# An antibody Fv against a Microbacterium protein-L-isoaspartate carboxylmethyltransferase

Target, possibly one domain of the enzyme: MPYRTQAVLQDWLDEFRAEGHEIHAHVALQDGSDGRDTGLVIVRLVNATTEMFMQPIAPGDYHWEITLQARPHDSVIAPDQLDELSAELQRAADLCRFLQEKSAQHDREAESERRPSGSS

Starting Fv, with heavy chain (HC) and light chain (LC) each numbered sequentially: VH: QVQLQESGPGLVKPSETLSLTCTVSGGSIGFYSNSWIRQPPGKGLEWIGYIINSKIRDYNPSLKSRVTISVDTAKNQFSLNLNSVTAADTAVYYCAREHYGFNERGEIEIYIDVWGQGTPVTVSS VL: DIVMTQSPLSLPVTPGEPASMSCRSSQSLSASGGIDFFDWYLQKPGQSPQLLIYLAKNRYSGVSDRFSGSGSGTNFTLKISRVEAEDVGVYYCMQDDNWIYTFGPGTKVDIK

The two are predicted to dock like this:
Amino acid sequence: MPYRTQAVLQDWLDEFRAEGHEIHAHVALQDGSDGRDTGLVIVRLVNATTEMFMQPIAPGDYHWEITLQARPHDSVIAPDQLDELSAELQRAADLCRFLQEKSAQHDREAESERRPSGSS
Amino acid sequence: QVQLQESGPGLVKPSETLSLTCTVSGGSIGFYSNSWIRQPPGKGLEWIGYIINSKIRDYNPSLKSRVTISVDTAKNQFSLNLNSVTAADTAVYYCAREHYGFNERGEIEIYIDVWGQGTPVTVSS
Amino acid sequence: DIVMTQSPLSLPVTPGEPASMSCRSSQSLSASGGIDFFDWYLQKPGQSPQLLIYLAKNRYSGVSDRFSGSGSGTNFTLKISRVEAEDVGVYYCMQDDNWIYTFGPGTKVDIK
């Protein structure tokens, strides 16, 4: 079983929020069409029409990536909305870095009888 | 002009799998959140699950162990499989699409904008 | 899980008079900027649901200005300033927090 299941990611998101971080995020399932059978994290933006999702770069990789989903139309916003969007993006980046660190820690614990990987 | 239409058997036997398909016309299935929602006779609406952008999915926790939502992009369709049905699964089943955008005043718009007509399904011996 | 409750469950109305109904969520639905992930839908007899109010207070295109939504956080209200016969049906509130959608049990509006 992938160690980044929906349940595991939900636990990590709950931990992030318990540290006092507010973020409008949801743990969903990824369609396994590219061989990924794990959960992923979606962040809803209210100042852009795009959604963001975060996941490991590849199955079993502790490094994470963020995708801004393609949408059929432009986001047209006022300057104050751009300021708010910047804050939303910062919160998303903080979450993604947190999830990446949790993944790295999880990988080290799963390989407790081996040396940590030297790559990275 | 986007239209959603449910199709599938109206009668399913207990313990079998309920399979429904939603066909989208007048627009692409991609770039949207598409949902299944049901309504038992004389009761309220219950969200079953969604598929986002033909890739990302999640389900109502009460149904999650029995539900799969899938997509066929070539046919512009998304489907519902509900395993091990009982009489409690008798309902009208709707497919629906979420809109996500901005209005003329630059205000966010997030809502379900298109519903299918609904298809009744009876689970009976 | 977020639980949605509606009051009243049955609302007899007289055409020409105002009507009001409420919905409560078990958790706050608010985000920054005054955004609440909360909608109102109407299901007329024999029809699919239709959107009335999105994000707590915004009327959907083509919805009569007799309808207004208000509230935030955990408490939301839908008002009809002057009821008409075509307003009959079941009114559902819905939250879409984190893409897990929950409908309330509905308020059934009928003519007295």

All structures and binding effects here are predicted by computer, not measured at the bench.

## LC CDR1 and HC CDR3

Does the LC S32I design bind better or worse than the starting Fv? Better, by prediction, and it becomes the incumbent. In CDR1, serine only grazes target R91, whereas isoleucine rests against both E22 and R91. Those charged residues have hydrocarbon stems, which probably suit a larger nonpolar neighbor.

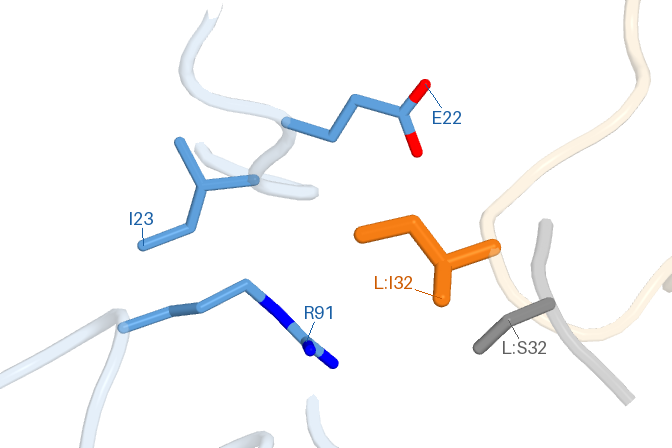
LC S32I beside target E22, I23 and R91, with the old side chain gray, the new one orange and target residues blue. Only one of the repeated predictions is pictured each time, with dashes for its possible hydrogen bonds; some don't hold up in repeat predictions, and the text doesn't count them.

Do HC G101Y, HC G106A and LC I32V together leave the target bound more firmly? No, far less firmly in the model, so the incumbent stays. Previously, in CDR3, G101 brushed target T49 and the G106 backbone hydrogen-bonded to Q81, while LC I32 met E22 and R91. Now no reliable pose emerges. Replacing two glycines could restrict the loop's shape, but no single swap can be blamed.

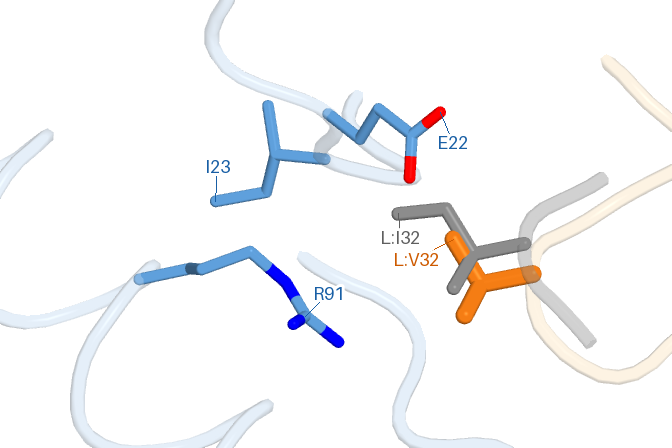
LC I32V with target E22, I23 and R91.

## HC CDR2 and the CDR3 loops

Do HC D58A, HC F102Q and LC D96S push affinity up or down? Neither, the prediction suggests, and the swaps are dropped. HC A58 gives up hydrogen bonds to target Q6 and H26, and LC S96 loses the salt bridge to R44 but keeps a backbone bond. Where HC F102 covered target N47, A48, T49, S75 and I77, glutamine touches T49 and bonds to the V76 backbone. The pose shifts, and new contacts with target P72, Q69 and D31 may offset the losses.

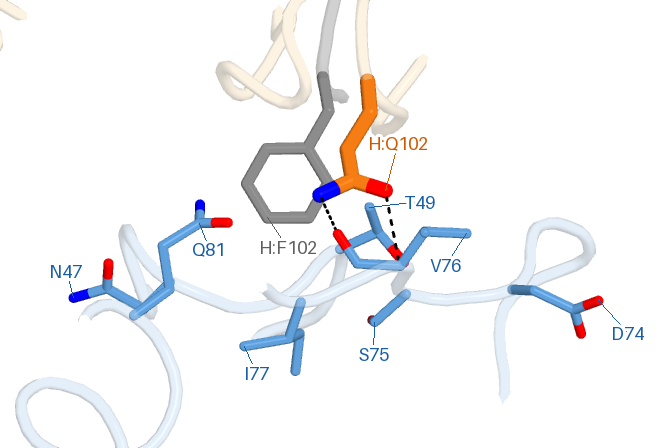
HC F102Q with target N47, T49, D74, S75, V76, I77 and Q81.

Would HC I56V bind more weakly than the incumbent, or more strongly? More weakly, by prediction, so isoleucine stays. In CDR2 it spans target L40, I42 and F53, a hydrophobic patch on the strands. Valine, one carbon shorter, reaches only I42, and hydrogen bonds to target Q6 and H24 also vanish. This patch seems to need reach as well as nonpolar character.

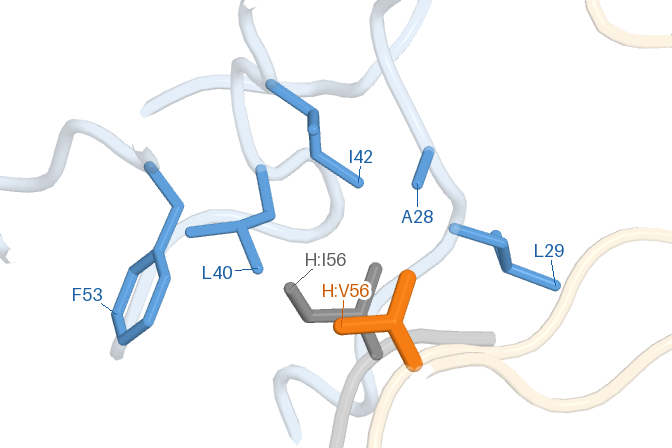
HC I56V with target A28, L29, L40, I42 and F53.

## Around target R44 and E51

Is HC E98Q better or worse than the incumbent? Computed binding is about the same, and the swap is not kept. This CDR3 glutamate forms a salt bridge with target R44 but also sits near the like charge of E51. Glutamine only skims R44. Removing the charge plausibly removes an attraction and a repulsion of similar worth.

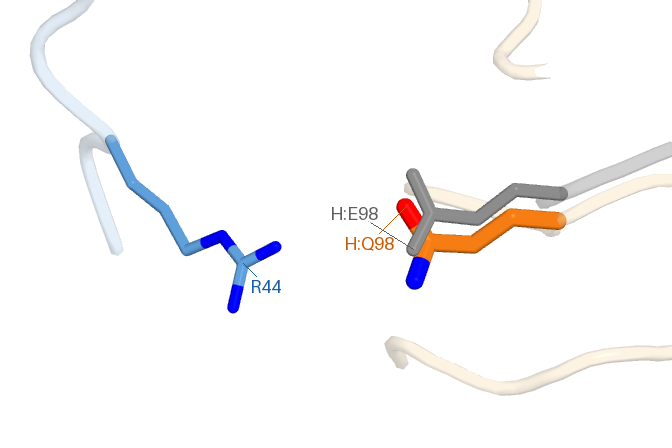
HC E98Q with target R44.

Is the target held more firmly with HC I52L, HC Y100Q and LC D97L? Yes, in the model, and all three enter the incumbent. HC L52 settles against target E51, which isoleucine hardly reached. HC Y100 lay against target T49 and E51 and bonded to the L45 backbone; glutamine hydrogen-bonds to R44 and the backbones of L45 and A48, a natural role for an amide.

LC L97 surrenders aspartate's hydrogen bonds to target H24. Elsewhere, LC N98 gains contact with target H26, LC D96 loses its bonds to R44, and HC E98 no longer crowds E51. The credit belongs to the trio as a whole.

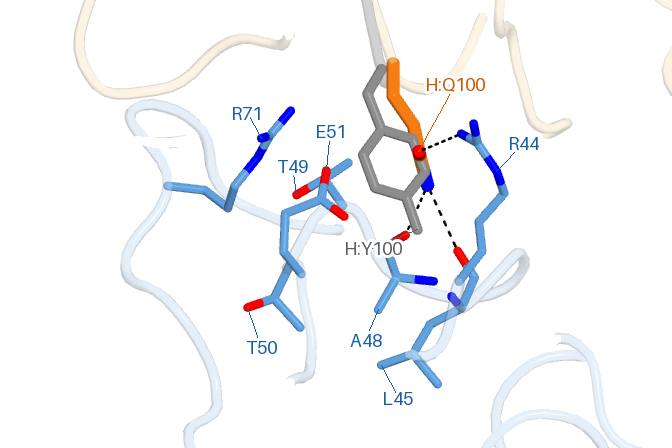
HC Y100Q with target R44, L45, A48, T49, T50, E51 and R71.

Which way does HC I110H move affinity? Down, as predicted, and the incumbent stands. This CDR3 isoleucine leans on target R44, and histidine keeps that contact while adding a hydrogen bond. However, HC E98 and HC Q100 both lose their bonds to R44. The new polar partner may disrupt more than it supplies, even though two LC backbone bonds appear.

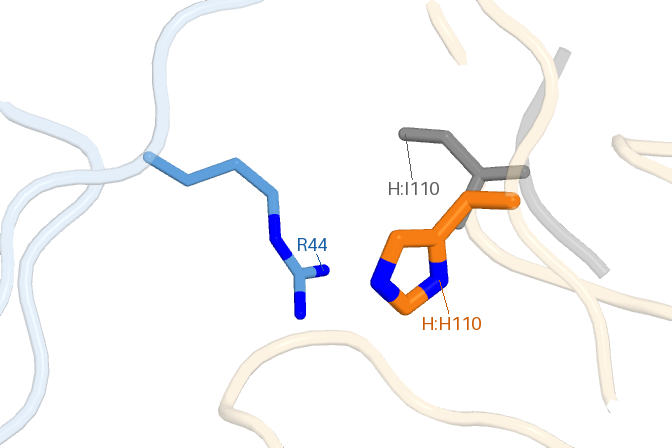
HC I110H with target R44.

Would the HC E98R design be the weaker binder or the stronger? The stronger, according to the model, and it takes over as incumbent. Reversing the charge trades the salt bridge with target R44 for one with E51, at the price of a like charge near R44. LC W99 also gains a hydrogen bond to E51, and new backbone bonds link HC G30 to target Q69 and LC D96 to R44, though HC Q100 lets go of L45 and A48. Since glutamine changed little, the gain probably comes from pairing with E51 and the accompanying adjustments, beyond simply removing the acid.

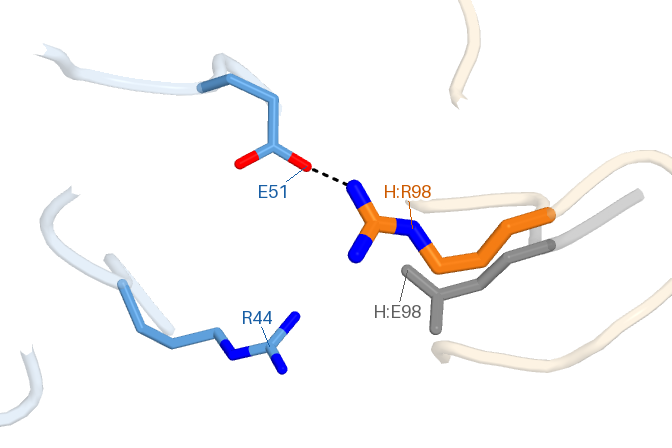
HC E98R with target R44 and E51.

## The target loop at V46

Does HC I108L improve binding or reduce it? Neither, by prediction, so isoleucine remains. Both side chains rest on target V46 from CDR3, although LC I32 loses touch with target R91 in this design. V46 appears to accept either branching pattern in a nonpolar partner of this size.

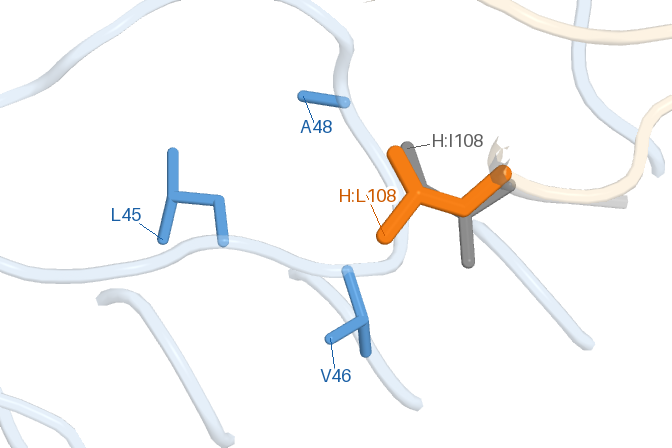
HC I108L with target L45, V46 and A48.

Do HC R98T, HC I108Q and LC I35A give a firmer hold? No, the modelled hold is far looser, and all are discarded. HC T98 makes no lasting contact, so the salt bridge to target E51 goes. HC I108 and LC I35 both covered target V46; now glutamine bonds to the L45 and A48 backbones, and alanine falls out of contact. Losing the charge pair and the nonpolar cover probably outweighs the new bonds, though their shares cannot be separated.

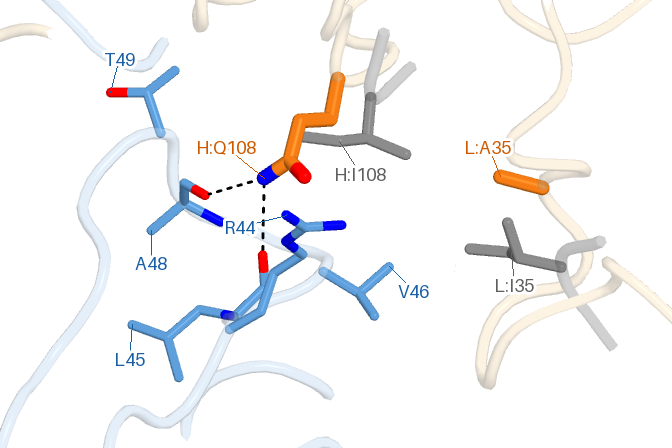
HC I108Q and LC I35A with target R44, L45, V46, A48 and T49.

## Around the rim

Does HC K55R raise affinity or lower it? Predicted affinity stays roughly level, and lysine is retained. In CDR2, lysine hydrogen-bonds to target Q55. Arginine instead lies against F53 and approaches the positive charge of target R36, so the added packing may just balance the lost bond and the repulsion.

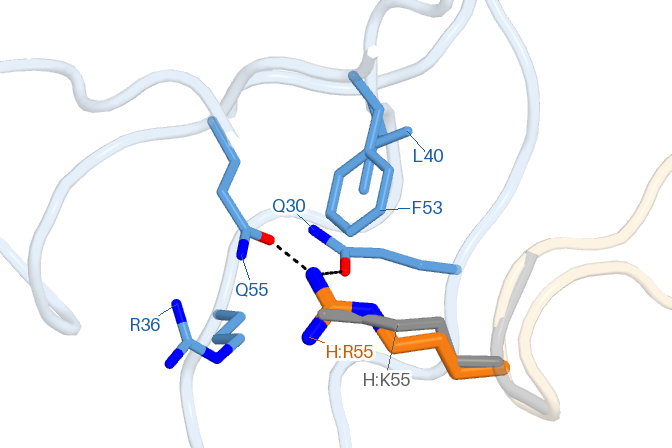
HC K55R with target Q30, R36, L40, F53 and Q55.

Would HC G101D weaken binding or strengthen it? The two designs are predicted to be roughly equal, and the incumbent carries on. Glycine grazes target T49, and aspartate only grazes T49 and H73. HC Q100 gains a hydrogen bond to target E51, without evident benefit. This CDR3 position evidently has room for a small side chain.

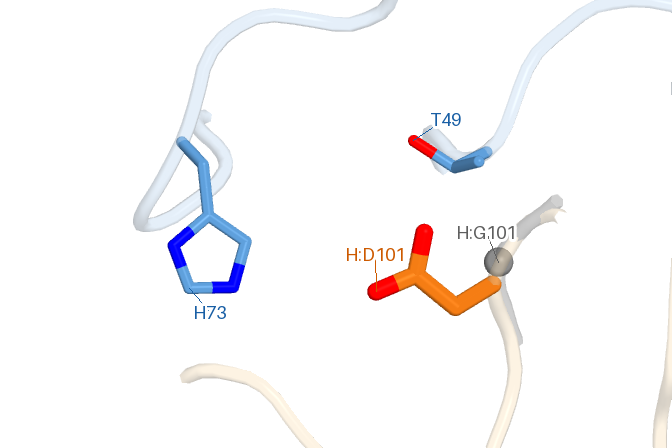
HC G101D with target T49 and H73.

Does LC Y101F fare better or worse than the incumbent? About the same in the calculation, so tyrosine stays. Neither ring makes consistent contact with the target from this CDR3 position, which probably explains why the hydroxyl is dispensable.

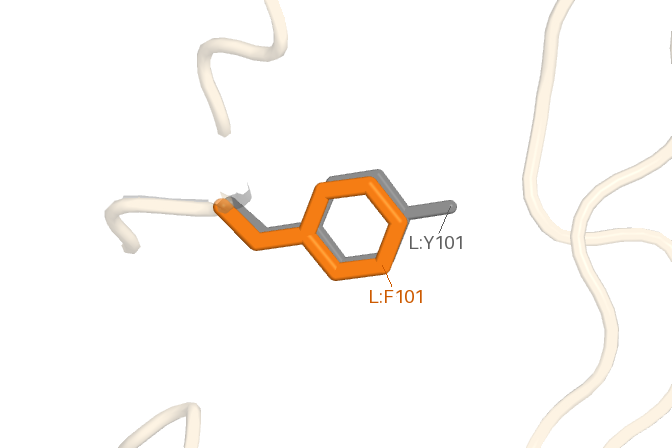
LC Y101F, with no target residue close enough to be drawn.

## The target's strands and neighboring loops

With HC N53D, HC I108G and LC F37W, is the target bound more firmly? No, less firmly by prediction, and none is adopted. HC D53 keeps asparagine's hydrogen bond to target Q69 but loses its packing against F53 and Q69. HC G108 scarcely reaches target V46. LC W37 adds V46 to the H24 and R44 contacts that phenylalanine made, while LC W99 loses its bond to target E51. The larger ring seemingly cannot make up for the combined losses.

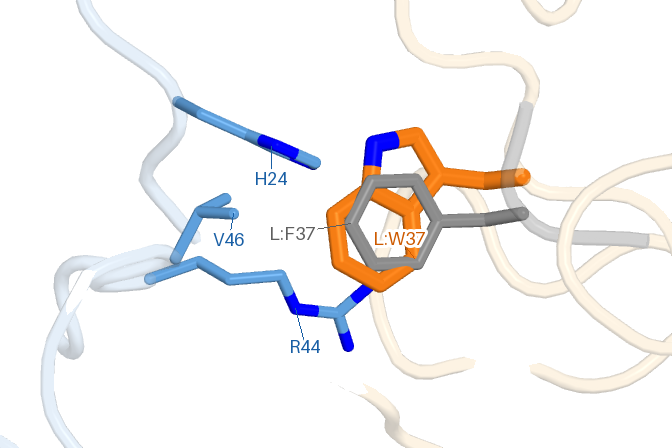
LC F37W with target H24, R44 and V46.

Do HC Y32F, HC R57D and LC N98L send affinity up or down? Far down, in the prediction, leaving the incumbent in place. HC Y32 lightly touched target P72, HC R57 paired backbone to backbone with L29, and LC N98 rested against H26. The new design has no dependable pose, so contacts cannot reveal which swap is responsible.

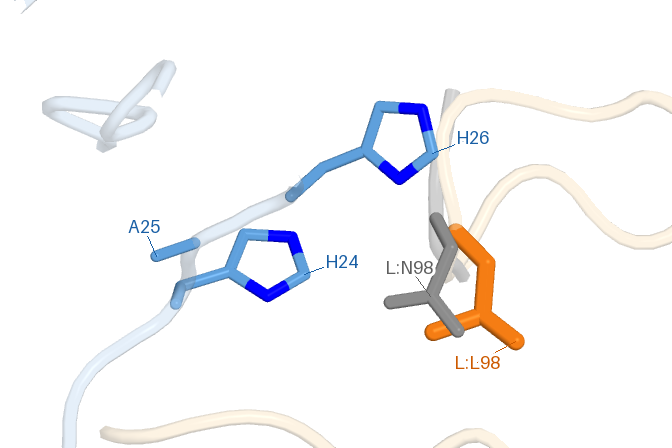
LC N98L with target H24, A25 and H26.

Would HC F31K, HC I56D and LC D96W make a weaker binder or a stronger one? A much weaker one is predicted, and the incumbent holds. HC F31 covered target A70, R71 and P72, HC I56 filled the L40, I42 and F53 patch, and LC D96 formed a salt bridge with R44. The model cannot place this design with confidence. Putting charges at two nonpolar contacts while removing a charge pair is a plausible cause, though the effects are inseparable.

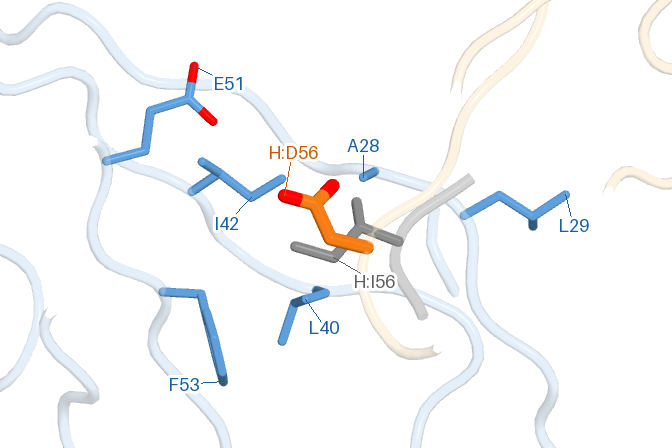
HC I56D with target A28, L29, L40, I42, E51 and F53.

## What this target wants

The best design carries HC I52L, Y100Q and E98R with LC S32I and D97L. It is predicted to bind far better than the starting Fv, through a confidently modelled interface.

Its sequence: VH: QVQLQESGPGLVKPSETLSLTCTVSGGSIGFYSNSWIRQPPGKGLEWIGYILNSKIRDYNPSLKSRVTISVDTAKNQFSLNLNSVTAADTAVYYCARRHQGFNERGEIEIYIDVWGQGTPVTVSS VL: DIVMTQSPLSLPVTPGEPASMSCRSSQSLSAIGGIDFFDWYLQKPGQSPQLLIYLAKNRYSGVSDRFSGSGSGTNFTLKISRVEAEDVGVYYCMQDLNWIYTFGPGTKVDIK

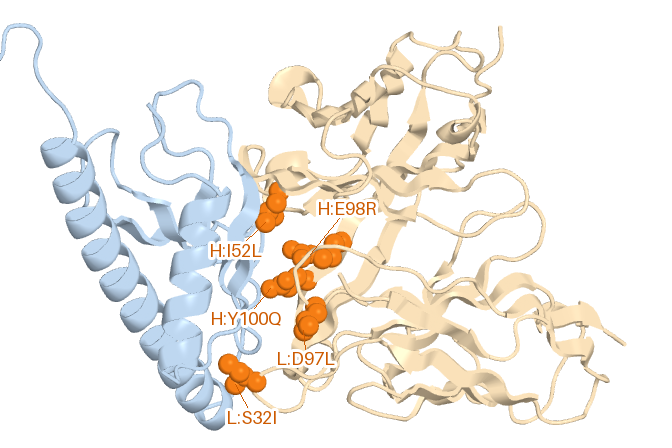
The whole final complex, with the target pale blue, the binder pale orange and side chains that differ from the start as orange spheres.

The predictions favor nonpolar side chains with enough reach: isoleucine at HC 56 for target L40, I42 and F53, at HC 110 against R44, and at LC 32 beside E22 and R91. Isoleucine or leucine at HC 108 covers target V46, alongside LC I35. Among charges, they favor arginine at HC 98, paired with target E51.

Aromatic residues carry much of the remaining modelled interface: HC F31 on target A70 to P72, HC F102 on N47 to T49, and LC F37 and W99 around H24 and R44. Their individual worth is untested, and HC F102 and LC D96 were replaced without net loss in one shifted pose. HC L52, HC Q100 and LC L97 are supported only as a set.

The predictions argue against shortening HC 56 or putting histidine at HC 110 and, less directly, against uncovering target V46 or placing charges on nonpolar contacts. Modest swaps at HC 55, HC 101 and LC 101 offer little, and an extra hydrogen bond is no bargain when it costs the contacts around it.